# Designing a minibinder against an Elizabethkingia IPExxxVDY family protein

The target is an IPExxxVDY family protein from Elizabethkingia, or possibly one domain of it.

Target sequence: MAKVKKIRLDFDDDEPITVGLIRLTKPVPYHQFFFEINRNNEFQFRRTEDFITQHGLTQYEFLSMQGYDKGGKNCYQIIANKSFKKEENTPSNLFEGLQEIHYLLEDLQDVDFLIKTQDSYPDFSLILFPENIIFPIQEYQIQPEELIYQYIQEYE

Starting minibinder: MSKKEKEKELAKEVIEEAKKILESKKSKEEKVKEAIELAEKFKERAEKEGLSEEILYILKLAKKNLQESPDKYEKILEILINSFRLVL

The two are predicted to dock like this:
């Protein structure tokens, strides 16, 4: 029986959420990556509240950037696939804390960022990425049964 | 003060000073001059404090872009602000 937030949570026919998968061609620090994107476009990505997921009792935090293209009336959100590293400030407890990285797409750890928009049929080619810094953006559908689905759907 | 804390403090100051330049009533030439001086000032501070290569890279790139494209100083300052929000 699937009676929860009433309508949405128990429906098997929820539509997949289409995102773009961004893979970097080389290691590029986030500061440099977004500096270059923002230099190339008429709009700018800026950091918003971190994207947060919950795994048991542990929260994982992911960089989230948002850019609004007034010309195309598109709001783009770029979310890092790899979480910020959990740290312990006590060196003697090196094996204590959860110094772990988590991925939004666990099976696709080569992905550096996910990009989404409010449009059901996104056109990510409207964003001018620096030359030779990313592979072609791969469209990917997040299925309703994936854990990340609820986080993506609820985030902004 | 730890390196991370020094980087956050520098980032806050860069953001504040860049916004002041954008909001000031000075001429374009004066604002461009101040923006270049801001980038150089904080680059020197970041070097002195041994801050990350990423911070140094951003400040060097901002200065270079301000010198090469002074007509775009407003965009470059906004990019600088957004870049340093990543440090916070």
């Amino acid at each position: 029986m699937a009676k929860v937030k009433k309508i949405r949570l128990d429906f098997d026919d929820d539509e997949p959420i289409t995102v773009g998968l961004i893979r970097l061609t080389k290691p590029v620090p986030y500061h440099q990556f977004f500096f270059e994107i923002n230099r190339n476009n008429e709009f700018q990505f800026r950091r918003t509240e971190d994207f947060i997921t919950q795994h048991g009792l542990t929260q994982y935090e992911f960089l989230s950037m948002q850019g609004y293209d007034k010309g195309g009336k598109n709001c783009y959100q770029i979310i890092a696939n790899k979480s910020f590293k959990k740290e312990e400030n006590t060196p003697s407890n090196l094996f204590e804390g959860l110094q772990e990285i988590h991925y939004l797409l666990e099976d696709l750890q080569d992905v550096d960022f996910l990009i989404k928009t409010q449009d059901s049929y996104p056109d990510f080619s409207l964003i001018l990425f620096p030359e030779n810094i990313i592979f072609p953006i791969q469209e990917y559908q997040i299925q309703p049964e994936e854990l990340i689905y609820q986080y993506i759907q609820e985030y902004e | 003060m730890s390196k991370k804390e020094k980087e956050k403090e520098l980032a806050k100051e860069v953001i504040e000073e860049a916004k002041k330049i954008l909001e000031s009533k000075k001429s374009k030439e004066e604002k461009v001059k101040e923006a270049i001086e801001l980038a150089e000032k904080f680059k020197e501070r970041a070097e002195k404090e041994g801050l990350s290569e990423e911070i140094l890279y951003i400040l060097k790139l901002a200065k270079k872009n301000l010198q090469e494209s002074p007509d775009k100083y407003e965009k470059i300052l906004e990019i600088l602000i957004n870049s340093f929000r990543l440090v916070l």

Nothing here is measured experimentally; structures and binding effects alike are computational predictions.

## Helix 3 beside the target's Arg39

N65A replaces binder Asn65, which only grazes target Phe35 and Arg39. Would dropping this mutant mean missing a better binder?

Yes, it is predicted to bind better and becomes the incumbent, the design on which further changes are made and judged. Ala65 rests against Arg39, while binder Glu68 gains a salt bridge to that arginine and binder Ala62 meets Phe35. A small nonpolar side chain may let these neighbours settle together.

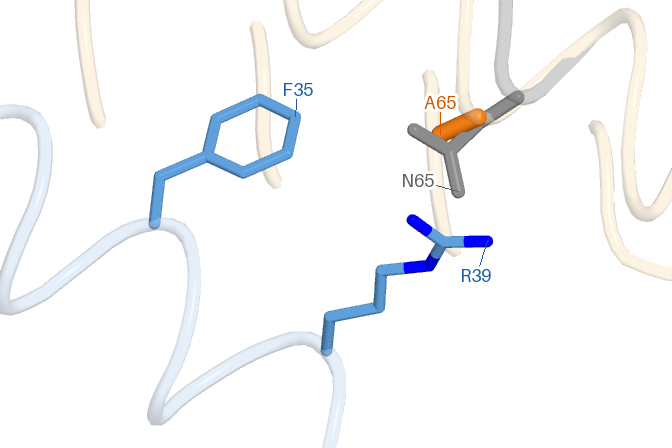
N65A beside target Phe35 and Arg39, with the old side chain gray, the new one orange and target residues blue. Here and below, any dashes link polar atoms that lie close in one sampled model; the text counts only contacts that most of the models share.

Binder Ala62 touches target Phe35, binder Ala65 touches target Arg39, and binder Arg85 lies near the like charge of target Arg46. Does A62G/A65F/R85K leave binding increased, decreased or unchanged?

Predicted binding decreases, so the incumbent stays. Phe65 reaches Phe35 and Arg39, and Lys85 makes a backbone hydrogen bond with target Arg47, but Gly62 nearly loses Phe35 and binder Glu68 loses its salt bridge. Glycine may also loosen the helix, though no single change can be blamed.

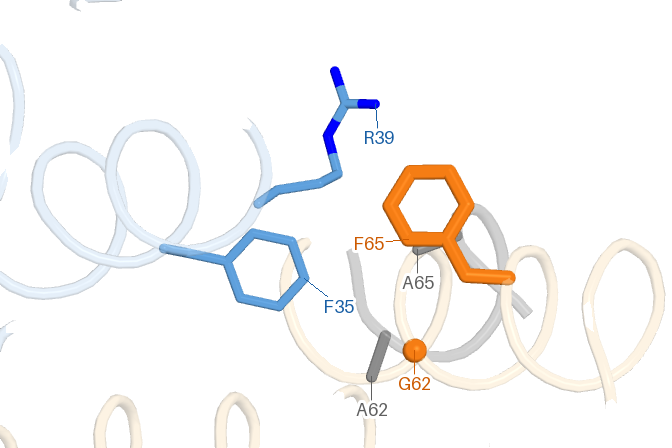
A65F and A62G with target Phe35 and Arg39.

A65S adds a hydroxyl where binder Ala65 meets target Arg39. Does it leave affinity intact?

No, computed affinity drops, and alanine stays. Ser65 hydrogen-bonds to Arg39, but binder Glu68's salt bridge disappears. The new bond probably fails to repay that loss.

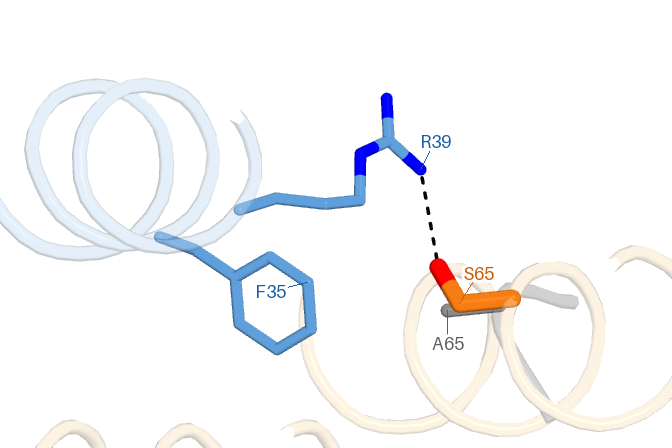
A65S with target Phe35 and Arg39.

## Helix 4 and the edge near the target's His31

Binder Lys75, in helix 4, lies against target Arg39 and hydrogen-bonds to the target backbone at Arg39 and Asn41. Would ordering K75G give a better binder than the incumbent?

No, it is predicted to be far worse and is set aside. No reliable bound arrangement emerges. Glycine cannot supply lysine's side-chain hydrogen bonds, so an anchor is probably lost.

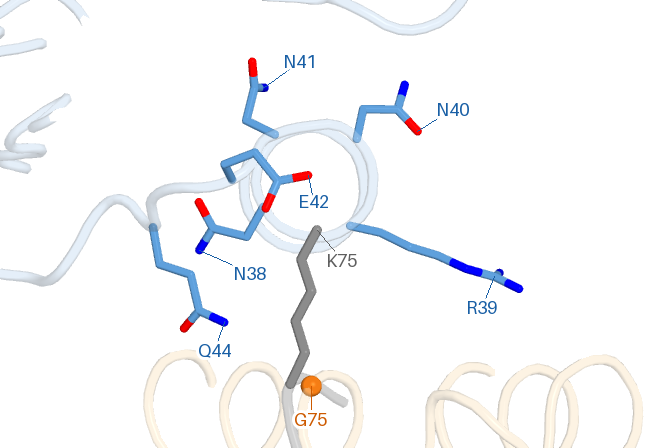
K75G with target Asn38, Arg39, Asn41, Glu42 and Gln44.

E54D shortens binder Glu54, a helix 3 residue touching target His31. Would you expect it to destabilise the complex?

No, predicted stability stays about the same, and the incumbent keeps Glu54. Asp54 retains His31 and also touches target Pro29, suggesting that either acid fits this edge.

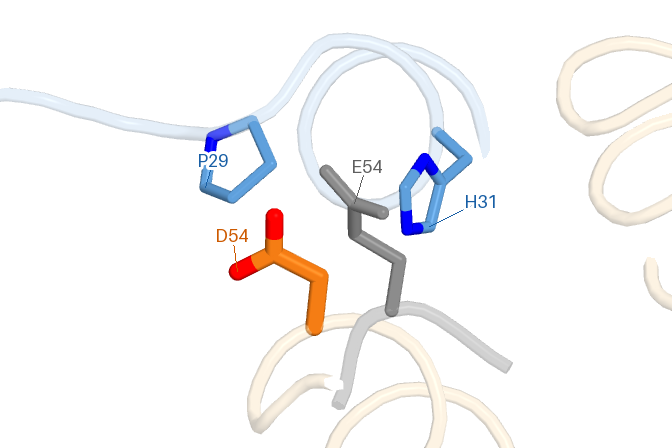
E54D with target Pro29 and His31.

Binder Ala65 touches target Arg39, and binder Ile79 sits among target Phe35, Asn38, Arg39 and Gln44. Binder Asn82 hydrogen-bonds to Gln44 and leans on target Arg46. What is the net effect of A65N/I79L/N82D?

A large net loss in binding is predicted, leaving the incumbent in place. The mutant cannot be positioned with confidence. It undoes the helpful N65A change, reshapes position 79 and removes a hydrogen-bond donor at 82, any of which could contribute.

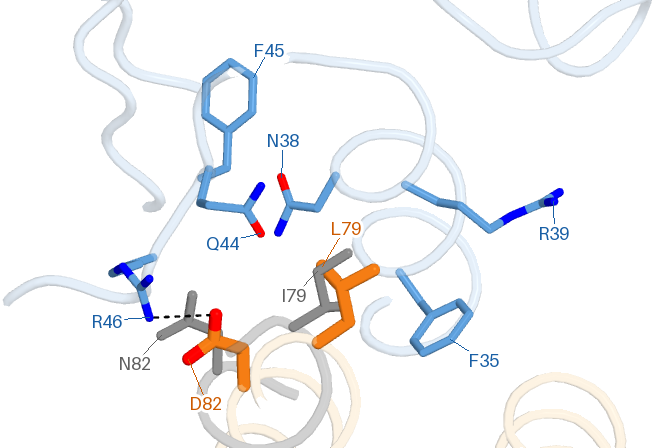
I79L and N82D with target Phe35, Asn38, Arg39, Gln44 and Arg46.

Binder Ile58 touches target His31, and binder Asn82 engages target Gln44 and Arg46. Binder Leu86 nestles among target His31, Arg47, Leu63 and Met65, with a backbone hydrogen bond to Arg47. Would skipping I58A/N82R/L86F mean missing a better binder?

No, drop it; predicted binding declines steeply, and the bound geometry is uncertain. Lost packing at 58, a positive charge near Arg46 and crowding at 86 are all plausible causes, but they cannot be separated.

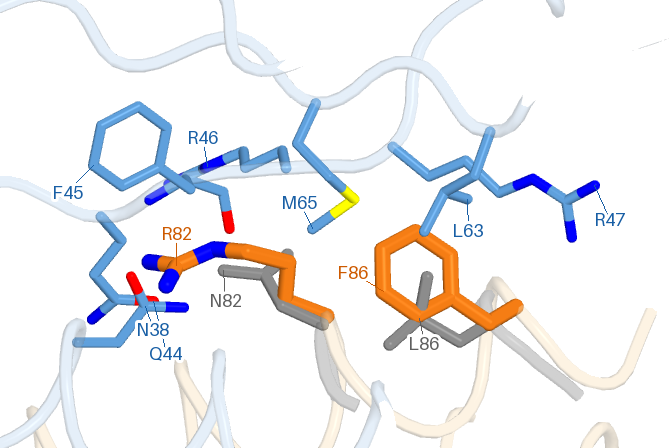
L86F and N82R laid onto the earlier design's pose, with target Gln44, Arg46, Arg47, Leu63 and Met65.

## Along the target helix bearing Phe35

I79E puts an acid in place of binder Ile79, which contacts target Phe35, Asn38, Arg39 and Gln44. Is binding increased, decreased or unchanged?

Predicted binding is greatly increased, making this mutant the incumbent. Glu79 keeps those neighbours and adds a salt bridge to Arg39 and a backbone hydrogen bond with Gln44. Binder Tyr57 gains a hydrogen bond to target Glu36, and binder Lys75 gains one to Asn38's backbone. The binder gives up the Glu68 bridge and the packing of Ala62 and Ala65. A polar side chain likely suits these largely polar surroundings better than a hydrocarbon does.

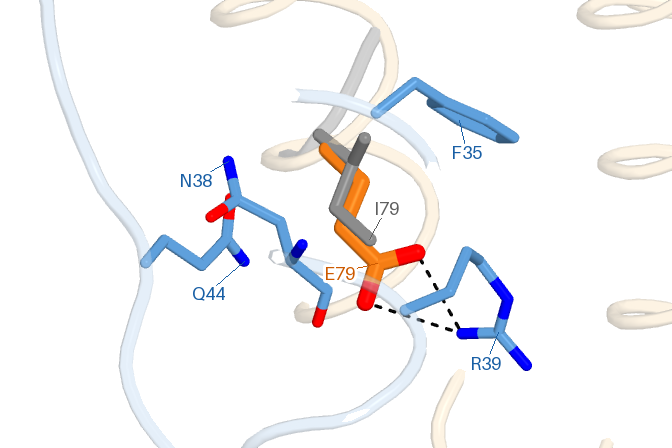
I79E with target Phe35, Asn38, Arg39 and Gln44.

Binder Ser83, in helix 4, hydrogen-bonds to the backbone of target His31 and touches target Phe35. Does affinity survive S83M intact?

No, computed affinity falls sharply, and serine stays. The modelling yields no trustworthy complex. Methionine lacks the hydroxyl and is probably too long for a spot so close to the target backbone.

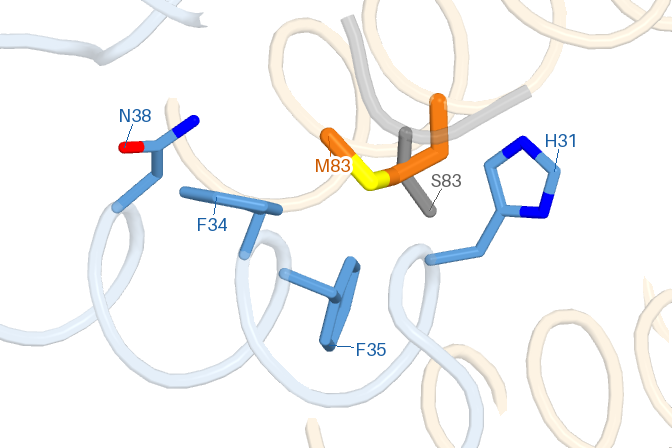
S83M with target His31, Phe34, Phe35 and Asn38.

Binder Tyr57 lies against target Gln32 and Glu36, hydrogen-bonding to the latter. Binder Ile55 and Ala65 merely brush target His31 and Arg39, respectively. Would ordering I55S/Y57S/A65T give a better binder?

No, a much worse one is expected, so the incumbent holds. Where this mutant would sit is unclear. Losing the tyrosine's reach is a reasonable suspect, although the other changes may share responsibility.

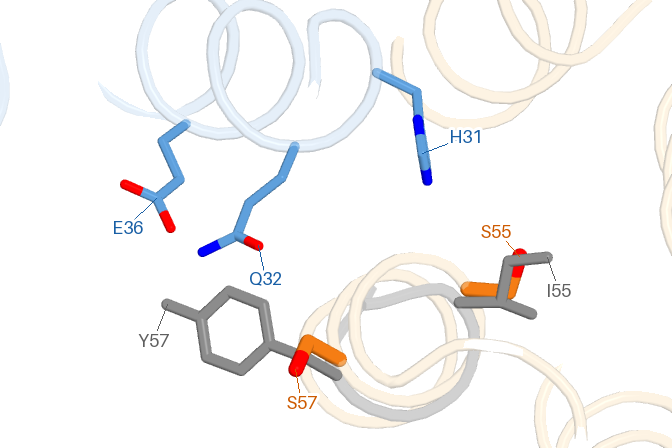
Y57S and I55S laid onto the earlier design's pose, with target His31, Gln32 and Glu36.

E79N removes the charge of binder Glu79, which pairs with target Arg39 and touches target Phe35, Asn38 and Gln44. Would you expect a less stable complex?

No, modelled stability is about the same, and Glu79 is retained. Asn79 lacks the salt bridge but hydrogen-bonds to Asn38 and Phe35's backbone, while keeping the backbone bond with Gln44. This suggests that polar bonding matters more here than charge itself.

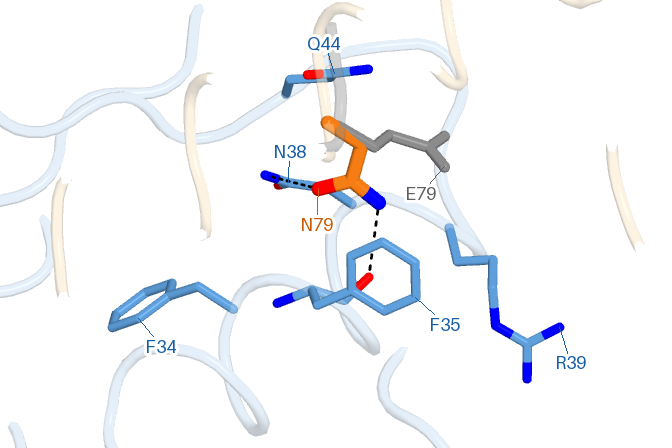
E79N with target Phe35, Asn38, Arg39 and Gln44.

Binder Ile55 skims target His31, and binder Leu61 rests on target Phe35. Binder Lys75 bonds to the target backbone at Asn38 and Asn41, touches target Glu42 and shares a backbone hydrogen bond with target Gln44. What does I55W/L61V/K75L do to binding overall?

The prediction is a large net loss, and none of the changes is kept. Trp55 stays peripheral, and Val61 touches Phe35 and target Arg39. Leu75 loses lysine's bonds and hardly reaches Gln44, to which binder Glu79 and Asn82 also lose their hydrogen bonds. Together with K75G, this points toward the missing lysine, without isolating it here.

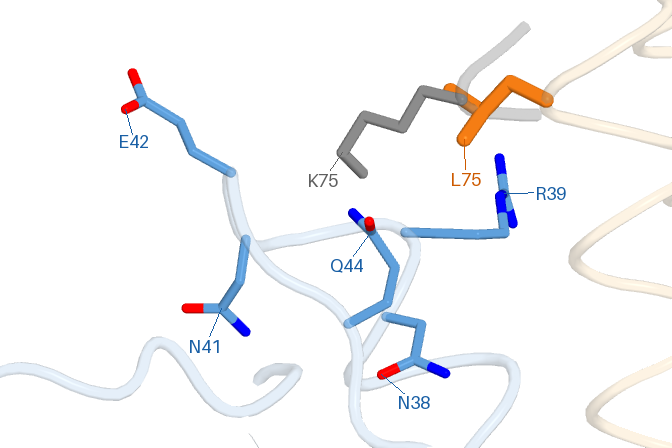
K75L with target Asn38, Arg39, Asn41, Glu42 and Gln44.

## The flanks of the target's Phe35 and Arg39

Binder Leu61 contacts target Phe35, while binder Lys4 in helix 1 and Ser69 in a loop have no lasting target contact. Would leaving out K4E/L61I/S69E mean missing a better binder?

Yes, keep it; predicted binding improves, and it becomes the incumbent. Glu69 forms a salt bridge with target Arg39, Ile61 stays on Phe35, and Glu4 finds no steady target partner. The bridge is a plausible explanation, but the gain belongs to the combination.

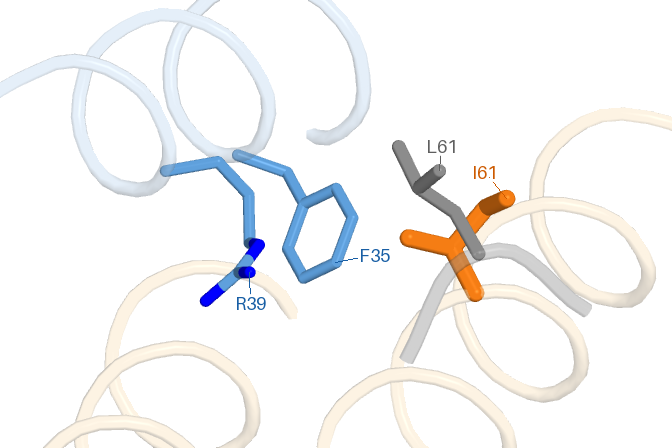
L61I with target Phe35 and Arg39.

Binder Ile76, in helix 4, only just reaches target Arg39. Does I76L raise binding, lower it or leave it unchanged?

Computed binding is essentially unchanged, so Ile76 remains. Leu76 lies more fully against Arg39, but that extra packing apparently adds little.

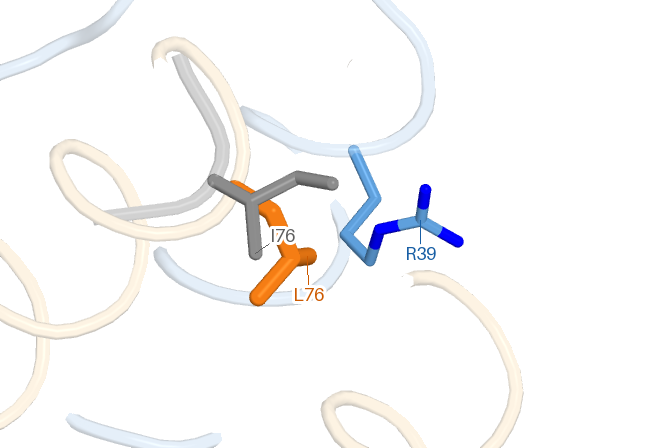
I76L with target Arg39.

I61F places an aromatic ring where binder Ile61 meets target Phe35. Is affinity left intact?

No, predicted affinity drops heavily, and isoleucine stays. Phe61 touches both Phe35 and target Arg39, so the contacts alone do not explain the loss. The ring may be too bulky for this site.

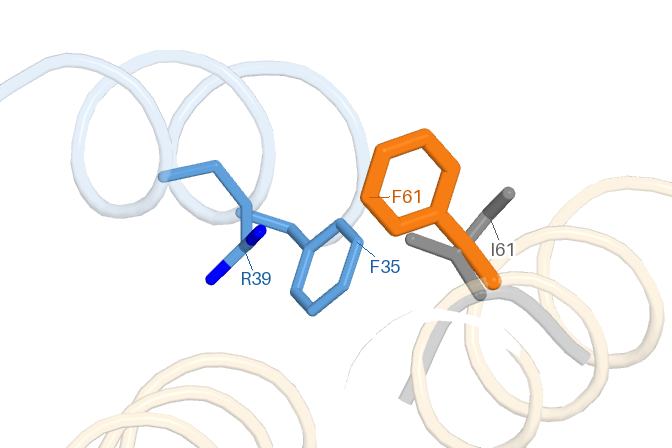
I61F with target Phe35 and Arg39.

## The whole interface

The best design carries K4E/L61I/N65A/S69E/I79E. It is predicted to bind far better than the starting design, with a confidently modelled interface.

Final sequence: MSKEEKEKELAKEVIEEAKKILESKKSKEEKVKEAIELAEKFKERAEKEGLSEEILYILKIAKKALQEEPDKYEKILEELINSFRLVL

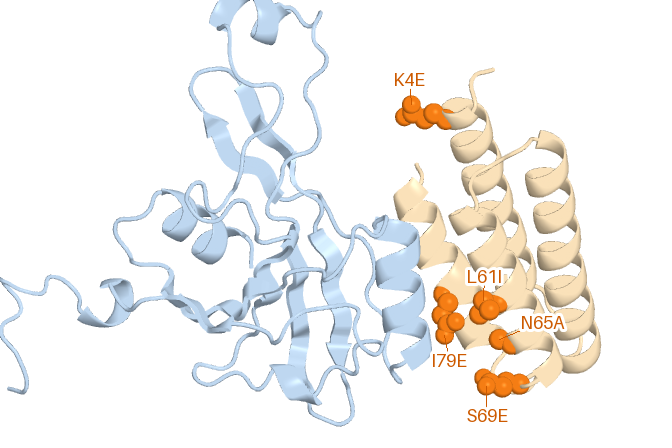
The final complex, with the target pale blue, the binder pale orange and side chains that differ from the start as orange spheres.

What does this target want from a binder?

The predictions favor a polar helix 4, with binder Lys75 reaching the target backbone, glutamate or asparagine at 79, and a small Ser83 beside target His31. On helix 3, they favor a medium aliphatic side chain at 61 against target Phe35 and alanine at 65. An acid at binder position 69 may help by pairing with target Arg39.

Binder Tyr57, Ile58, Asn82 and Leu86 supply further packing and hydrogen bonds and look worth preserving, though they are changed only in combinations. The predictions argue against removing the lysine at 75, putting bulky side chains at 61 or 83, or placing serine or asparagine at 65.